The target is Immunity protein 26 from Gammaproteobacteria.

Target sequence: MELPTTNMLRQVPYRKRLKVGDVFRLAYPENKFIFGQIISLSASVGGFDNCIKIYIYDFITNDAENLVNLSSKKLMCEPLFVNRLGFSRGYMPIIANMHLPDSSCADEWCFYDVPFKKYLDENGIELTKPKQNIGTWGLSNYLVLDDLISKKLDLPLVDD

Starting minibinder: MKTYTERQVYAIIANYAKKLAFEYVKEKLAENPSGEFTLEEIEEILSKAYPKKATRKVLYILE

Here is the predicted structure of the unmutated complex.
């Protein structure tokens, strides 16, 4: 089976049960590491239940295990609602389990629900006004995440 | 056989949809009054809206 090309580097498959608070590592060229955390295993998006909500922290390091003050970082992008594919394919190995960040961590983010032209918070509740940062309401996976991070790192996007 | 609602199809394509491709998919979904779509029907619609590799990439959302 041929895997899609990514800028994100493959690491170690993780096939164990995922848990809320699990911290995963993303790897990019030139020894760049970014960390994310599983916030919920029971999120609902667009009629799908039990989605995995993750945060990606706005912190880039050359240290593969530098989790110092991770919970105090801002988010690099909107919260994402992913499937297990990135974990099982080895792109998102779990390296720790930590307490969840304060509920204000994602406060600056909302989502635009394109077909219904609504702004939503991370729980799918409609907002009367958009927040400062606007993401896309929908399902994601590690391939969508790779595009988001590639833009942040000023890397060429991988061809479709 | 598993089916998906129109709302679910929108969630699947949301992060890949460009304005033009989204409008095409919306039009195709509206042609079927059942409001329920099989994976095969979704894949056929997407194959007209996206290149083959991009269609496969979108369908990884469901894996």
């Amino acid at each position: 089976m041929e895997l899609p090309t990514t800028n994100m580097l493959r690491q170690v498959p993780y096939r164990k049960r995922l848990k809320v608070g699990d911290v995963f590592r993303l790897a990019y060229p030139e020894n760049k590491f970014i960390f994310g955390q599983i916030i919920s295993l029971s999120a609902s998006v667009g009629g799908f239940d039990n989605c995995i909500k993750i945060y990606i922290y706005d912190f880039i390091t050359n240290d593969a295990e530098n989790l110092v003050n991770l919970s105090s970082k801002k988010l690099m992008c909107e919260p994402l609602f992913v499937n297990r594919l990135g974990f099982s394919r080895g792109y998102m190995p779990i390296i720790a389990n930590m307490h969840l960040p304060d509920s204000s961590c994602a406060d600056e983010w909302c989502f635009y629900d394109v077909p219904f032209k609504k702004y939503l918070d991370e729980n799918g509740i409609e907002l009367t006004k958009p927040k400062q940062n606007i993401g896309t309401w929908g399902l994601s996976n590690y391939l969508v995440l790779d595009d988001l991070i590639s833009k942040k790192l000023d890397l060429p996007l991988v061809d479709d | 056989m598993k089916t998906y609602t129109e709302r679910q199809v929108y969630a699947i394509i949301a992060n890949y949809a460009k304005k033009l491709a989204f409008e095409y998919v919306k039009e195709k979904l509206a042609e079927n009054p059942s409001g329920e779509f099989t994976l095969e029907e979704i894949e056929e619609i997407l194959s007209k809206a996206y290149p083959k590799k991009a269609t496969r990439k979108v369908l990884y959302i469901l894996e």

None of these binders was made or assayed; all structures and binding effects are predictions.

## Mutant 1

N15H+Y60A was a better predicted binder than the start and became the running best. In a binder loop, H15 stayed against target T136 and V144, trading a hydrogen bond to the L139 backbone for contact with S140. In helix 4, A60 gave up the tyrosine's contacts with target P4, L85, R89 and L143, but touched L3 and kept the backbone hydrogen bond to N83. The large ring appeared dispensable, though neither swap could be credited alone.

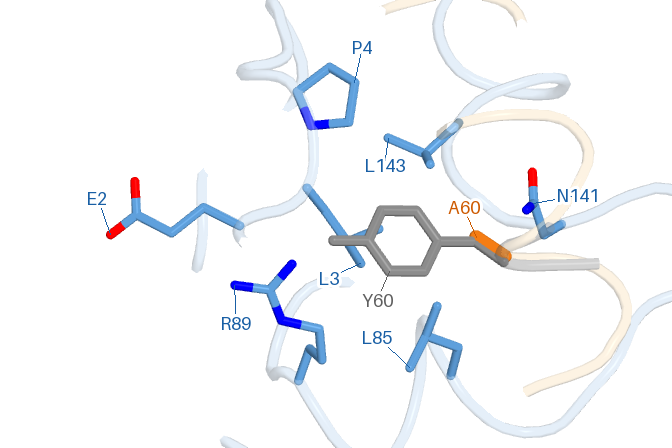
Y60A near target L3, P4, L85 and R89, with the old side chain gray, the new one orange and target residues blue. Only one of the repeated predictions is pictured each time, with dashes for its possible hydrogen bonds; the discussion ignores those that don't recur across predictions.

## Mutant 2

The calculation disfavored R56Y+K57L+I61L, all in helix 4. L57 lost the lysine's salt bridges to target D147 and D160, while its backbone hydrogen bond to N141 passed to binder Y56. L61 left target N83 and L139–N141 for F48. This rearrangement probably seated the helix less well.

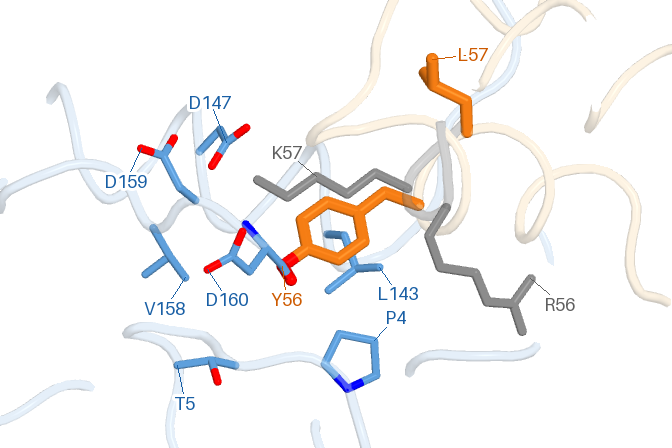
R56Y+K57L with target P4, L143, D147 and D160.

## Mutant 3

A14R+K19N+A60E was a poorer predicted binder than the running best. Binder R14 and E60 formed salt bridges with target E78 and R89, respectively, while position 19 stayed off the interface. Binder H15, however, lost target T136, and K57 lost P4 and D160. The new charge pairs may not have repaid those losses.

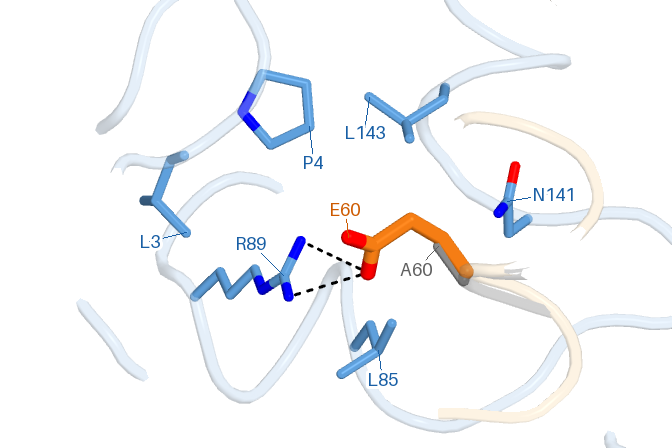
A60E with target L3, L85, R89 and L143.

## Mutant 4

F22N+P51N left predicted binding about level, so the running best stood. In binder helix 2, F22 had rested on target V114 and P115, whereas N22 only grazed V114. N51 lost the proline's faint contact with target D160. Neither site seemed to contribute much.

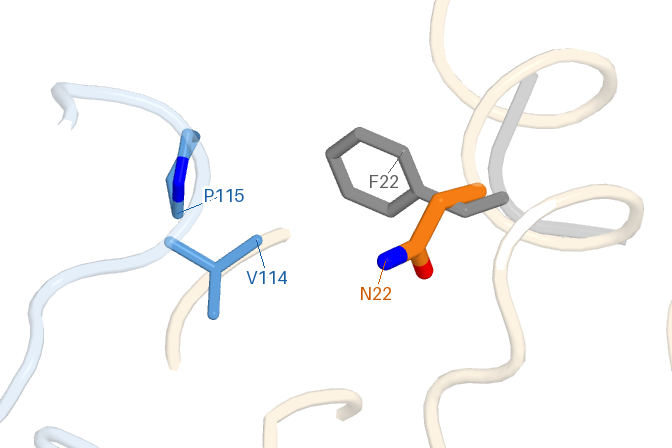
F22N with target V114 and P115.

## Mutant 5

F22Y+K57I was favored by the calculation and became the running best. Binder Y22 kept target V114 but not P115. I57 gave up the salt bridges to target D147 and D160, retaining P4, L143 and the backbone hydrogen bond to N141. A branched hydrocarbon may suit those nonpolar neighbors better than lysine, although the swaps were not separated.

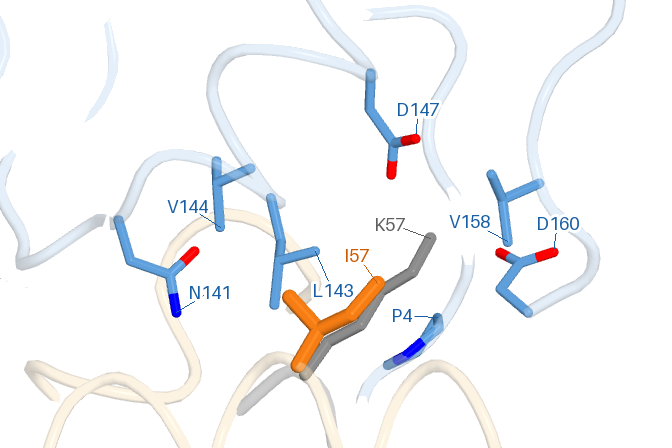
K57I with target P4, N141, L143, D147 and D160.

## Mutant 6

A54R+I57L gave a poorer predicted binder. R54 reached target D160 with a salt bridge where alanine had made no lasting contact. L57 kept target P4 and touched D160, but lost L143 and the hydrogen bond to N141. Leucine branches farther from the backbone than isoleucine, so shape may have mattered beyond hydrophobicity.

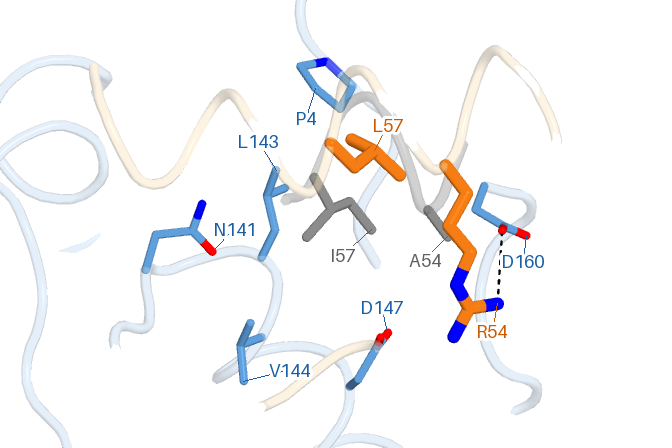
I57L+A54R with target P4, N141, L143 and D160.

## Mutant 7

The calculation strongly disfavored I57M+I61K. M57 held target L143 but lost P4 and N141. K61 kept the isoleucine's partners and added a hydrogen bond to the target L139 backbone. Holding a charge in this close-fitting site plausibly cost more than that bond returned.

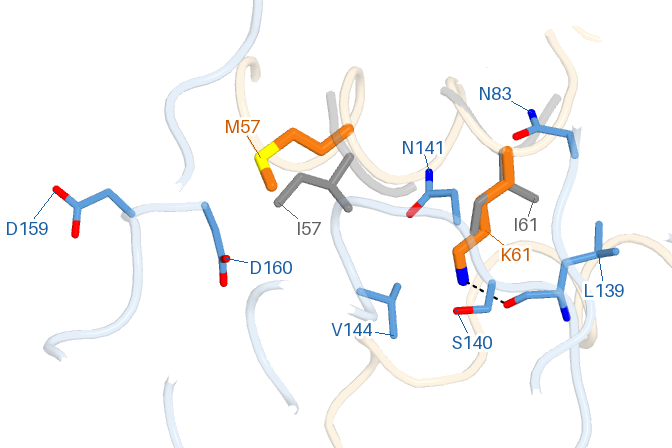
I61K+I57M with target N83, L139, S140 and N141.

## Mutant 8

A11N+P51E+L62H was a far poorer predicted binder, with no reliable placement on the target. In the running best, A11 of helix 1 lay against target G46 and F48 and bonded backbone to backbone with L139; binder L62 also met F48, and P51 stayed clear. Crowding at 11 or added polarity beside F48 could have been responsible.

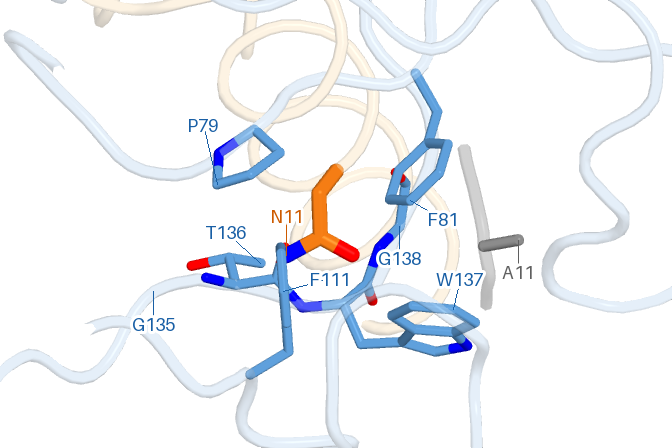
A11N laid onto the earlier design's pose, with target T136, W137 and G138.

## Mutant 9

I57N+I61R+E63D was heavily disfavored by the calculation. N57 retained only target L143, losing P4 and N141. R61 and D63 kept their predecessors' contacts, but binder K53 and R56 both let go of target P4. Replacing both isoleucines with polar side chains likely weakened the nonpolar face of helix 4.

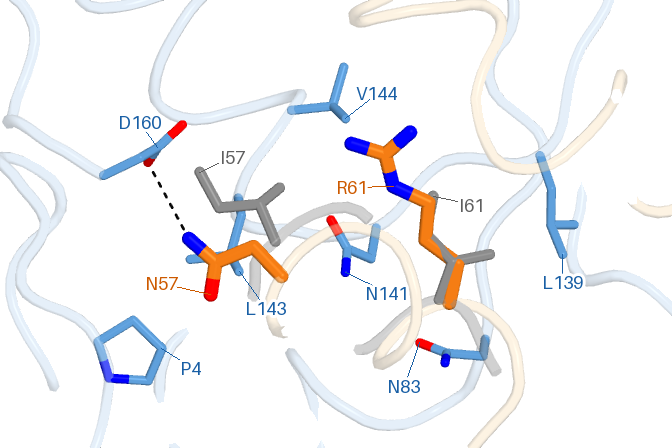
I61R+I57N with target P4, L139, N141 and L143.

## Mutant 10

With I12L+Y22W+K53T, the design was a poorer predicted binder, and its pose shifted. L12 left target F48 and only brushed L139, while W22 reached just V114, as tyrosine had. The short T53 lost target P4 and V158. Weaker anchoring in helices 1 and 4 may have let the binder slide.

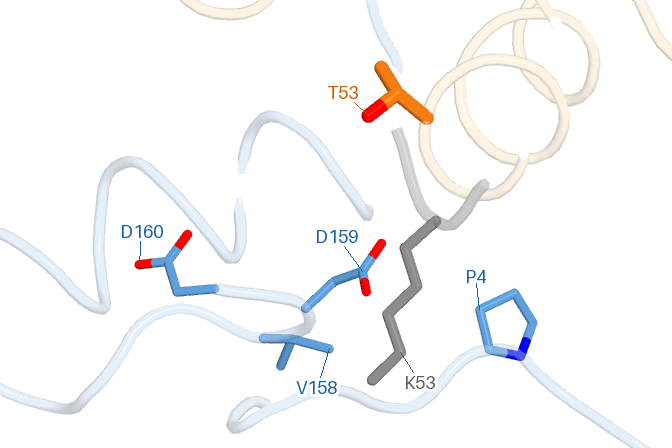
K53T with target P4, V158, D159 and D160.

## Mutant 11

Y22F+K53R+A54I was a better predicted binder and took over as the running best. F22 regained target P115, while I54, like the alanine, made no persistent contact. R53 left target V158, kept P4 and formed a salt bridge with D147. Arginine's reach to that aspartate was a plausible, though unisolated, source of the gain.

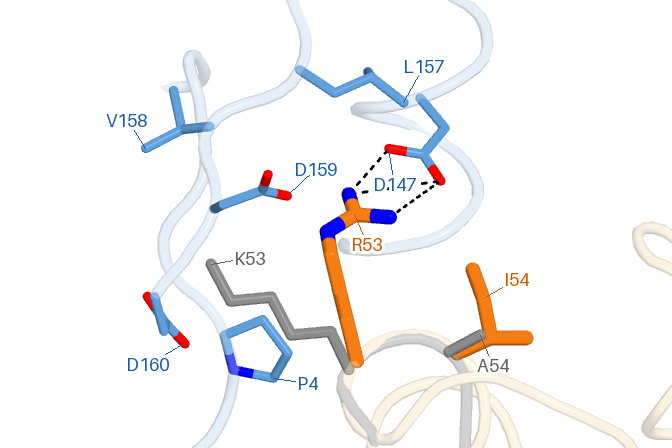
K53R+A54I with target P4, D147 and V158.

## Mutant 12

The calculation neither favored nor disfavored F22L+R53H, and the running best stayed. L22 only skimmed target V114. H53 lost the salt bridge to target D147 but kept P4, touched D159 and hydrogen-bonded to D160 and the V158 backbone. These contacts with the target's tail may have compensated.

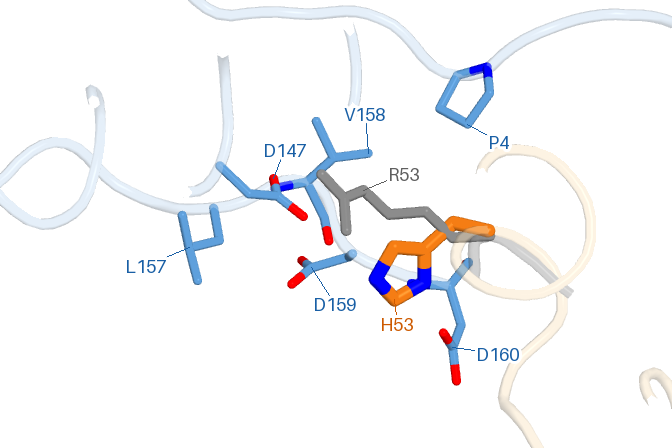
R53H with target P4, D147, V158 and D160.

## Mutant 13

R7Q+F22M was about as good a predicted binder as the running best and was not carried forward. In helix 1, Q7 met target G46 just as arginine had, suggesting the charge was unnecessary. M22 lost target P115 and nearly lost V114, again at little apparent cost.

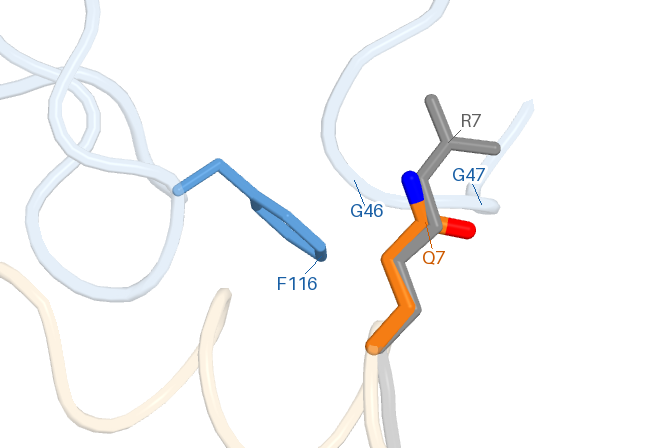
R7Q with target G46, G47 and F116.

## Mutant 14

Q8L+A11L+R56V was sharply disfavored, and the calculation could not settle on a bound arrangement. Leucine could not supply Q8's side-chain hydrogen bond to the target G47 backbone, nor valine R56's salt bridge to D160. L11 also put bulk where alanine sat close against target G46, F48 and L139. As in mutant 8, crowding there was a suspect.

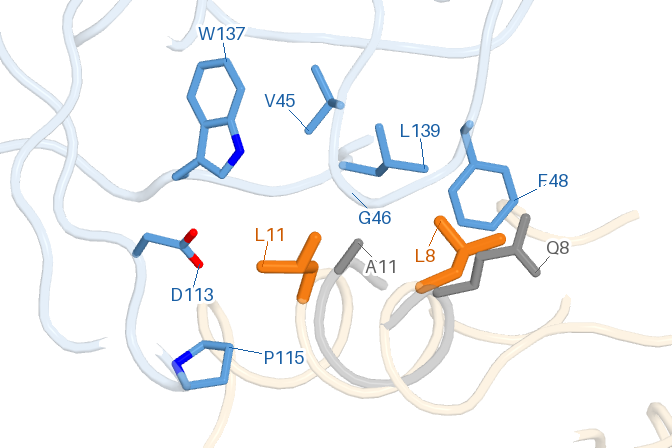
A11L+Q8L laid onto the earlier design's pose, with target G46, F48 and L139.

## Mutant 15

R7K+K52D+E63Q made neither a better nor a poorer predicted binder, leaving the running best in place. K7 still met target G46, position 52 stayed off the interface, and Q63 kept the backbone hydrogen bond to target N83, which needs no particular side chain.

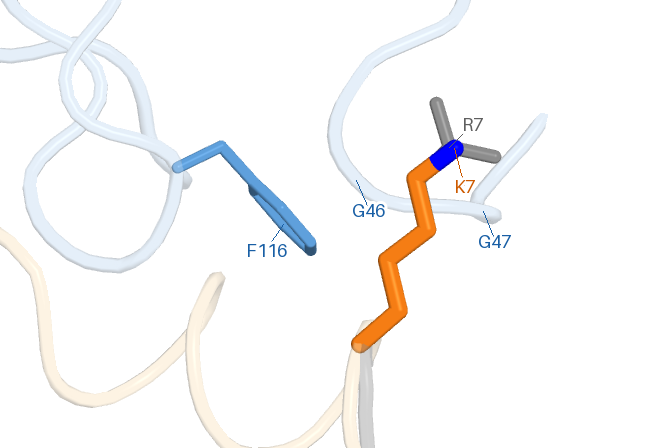
R7K with target G46, G47 and F116.

## Mutant 16

R7Q+I61E yielded a much poorer predicted binder. Q7 kept target G46, and E61 kept N83 and L139–N141, so the contacts alone explained little. Since R7Q had been tolerated in mutant 13, I61E was the likely cause. Together with the lysine and arginine mutants, this suggested that the site disfavors charge of either sign.

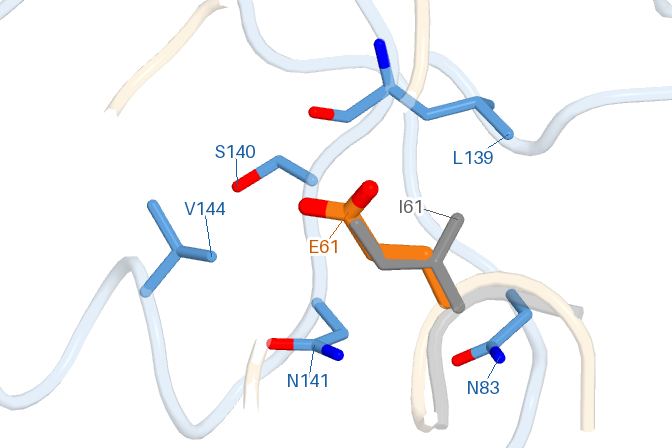
I61E with target N83, L139, S140 and N141.

## The best design and the target's preferences

Mutant 11 was the best overall and a far better predicted binder than the start, carrying N15H+K53R+A54I+K57I+Y60A.

Final sequence: MKTYTERQVYAIIAHYAKKLAFEYVKEKLAENPSGEFTLEEIEEILSKAYPKRITRIVLAILE

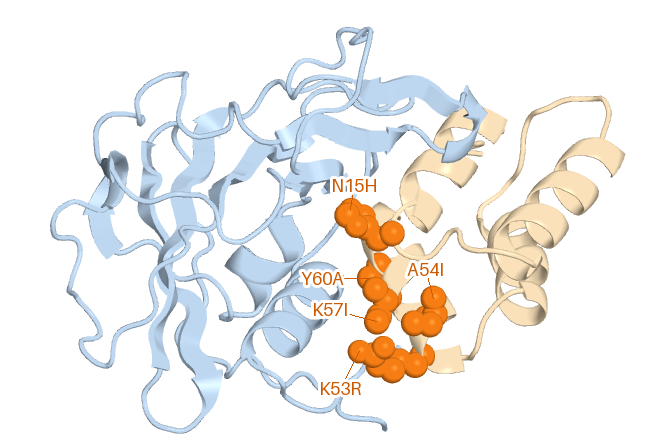
The final complex, with the target pale blue, the binder pale orange and side chains that differ from the start as orange spheres.

The predictions favored an interface built on binder helices 1 and 4, although every swap was judged alongside others. Around target F48 and L139, they favored a small A11, flanked by Q8 bonding to the G47 backbone and nonpolar I12 and L62. In the loop after helix 1, binder H15 and Y16 covered target V144 and hydrogen-bonded to S140 and D147, respectively.

In helix 4, the predictions favored isoleucine at 57, against target P4 and L143, and at 61, against L139–N141, with alanine sufficient at 60. Binder R53 and R56 paired with target D147 and D160, and histidine also served at 53. Binder positions 7, 22, 52 and 63 were comparatively tolerant.

The predictions argued against enlarging 11, putting charge at 61, or replacing either helix 4 isoleucine, even with leucine. Extra salt bridges did not rescue mutants that disturbed the existing fit.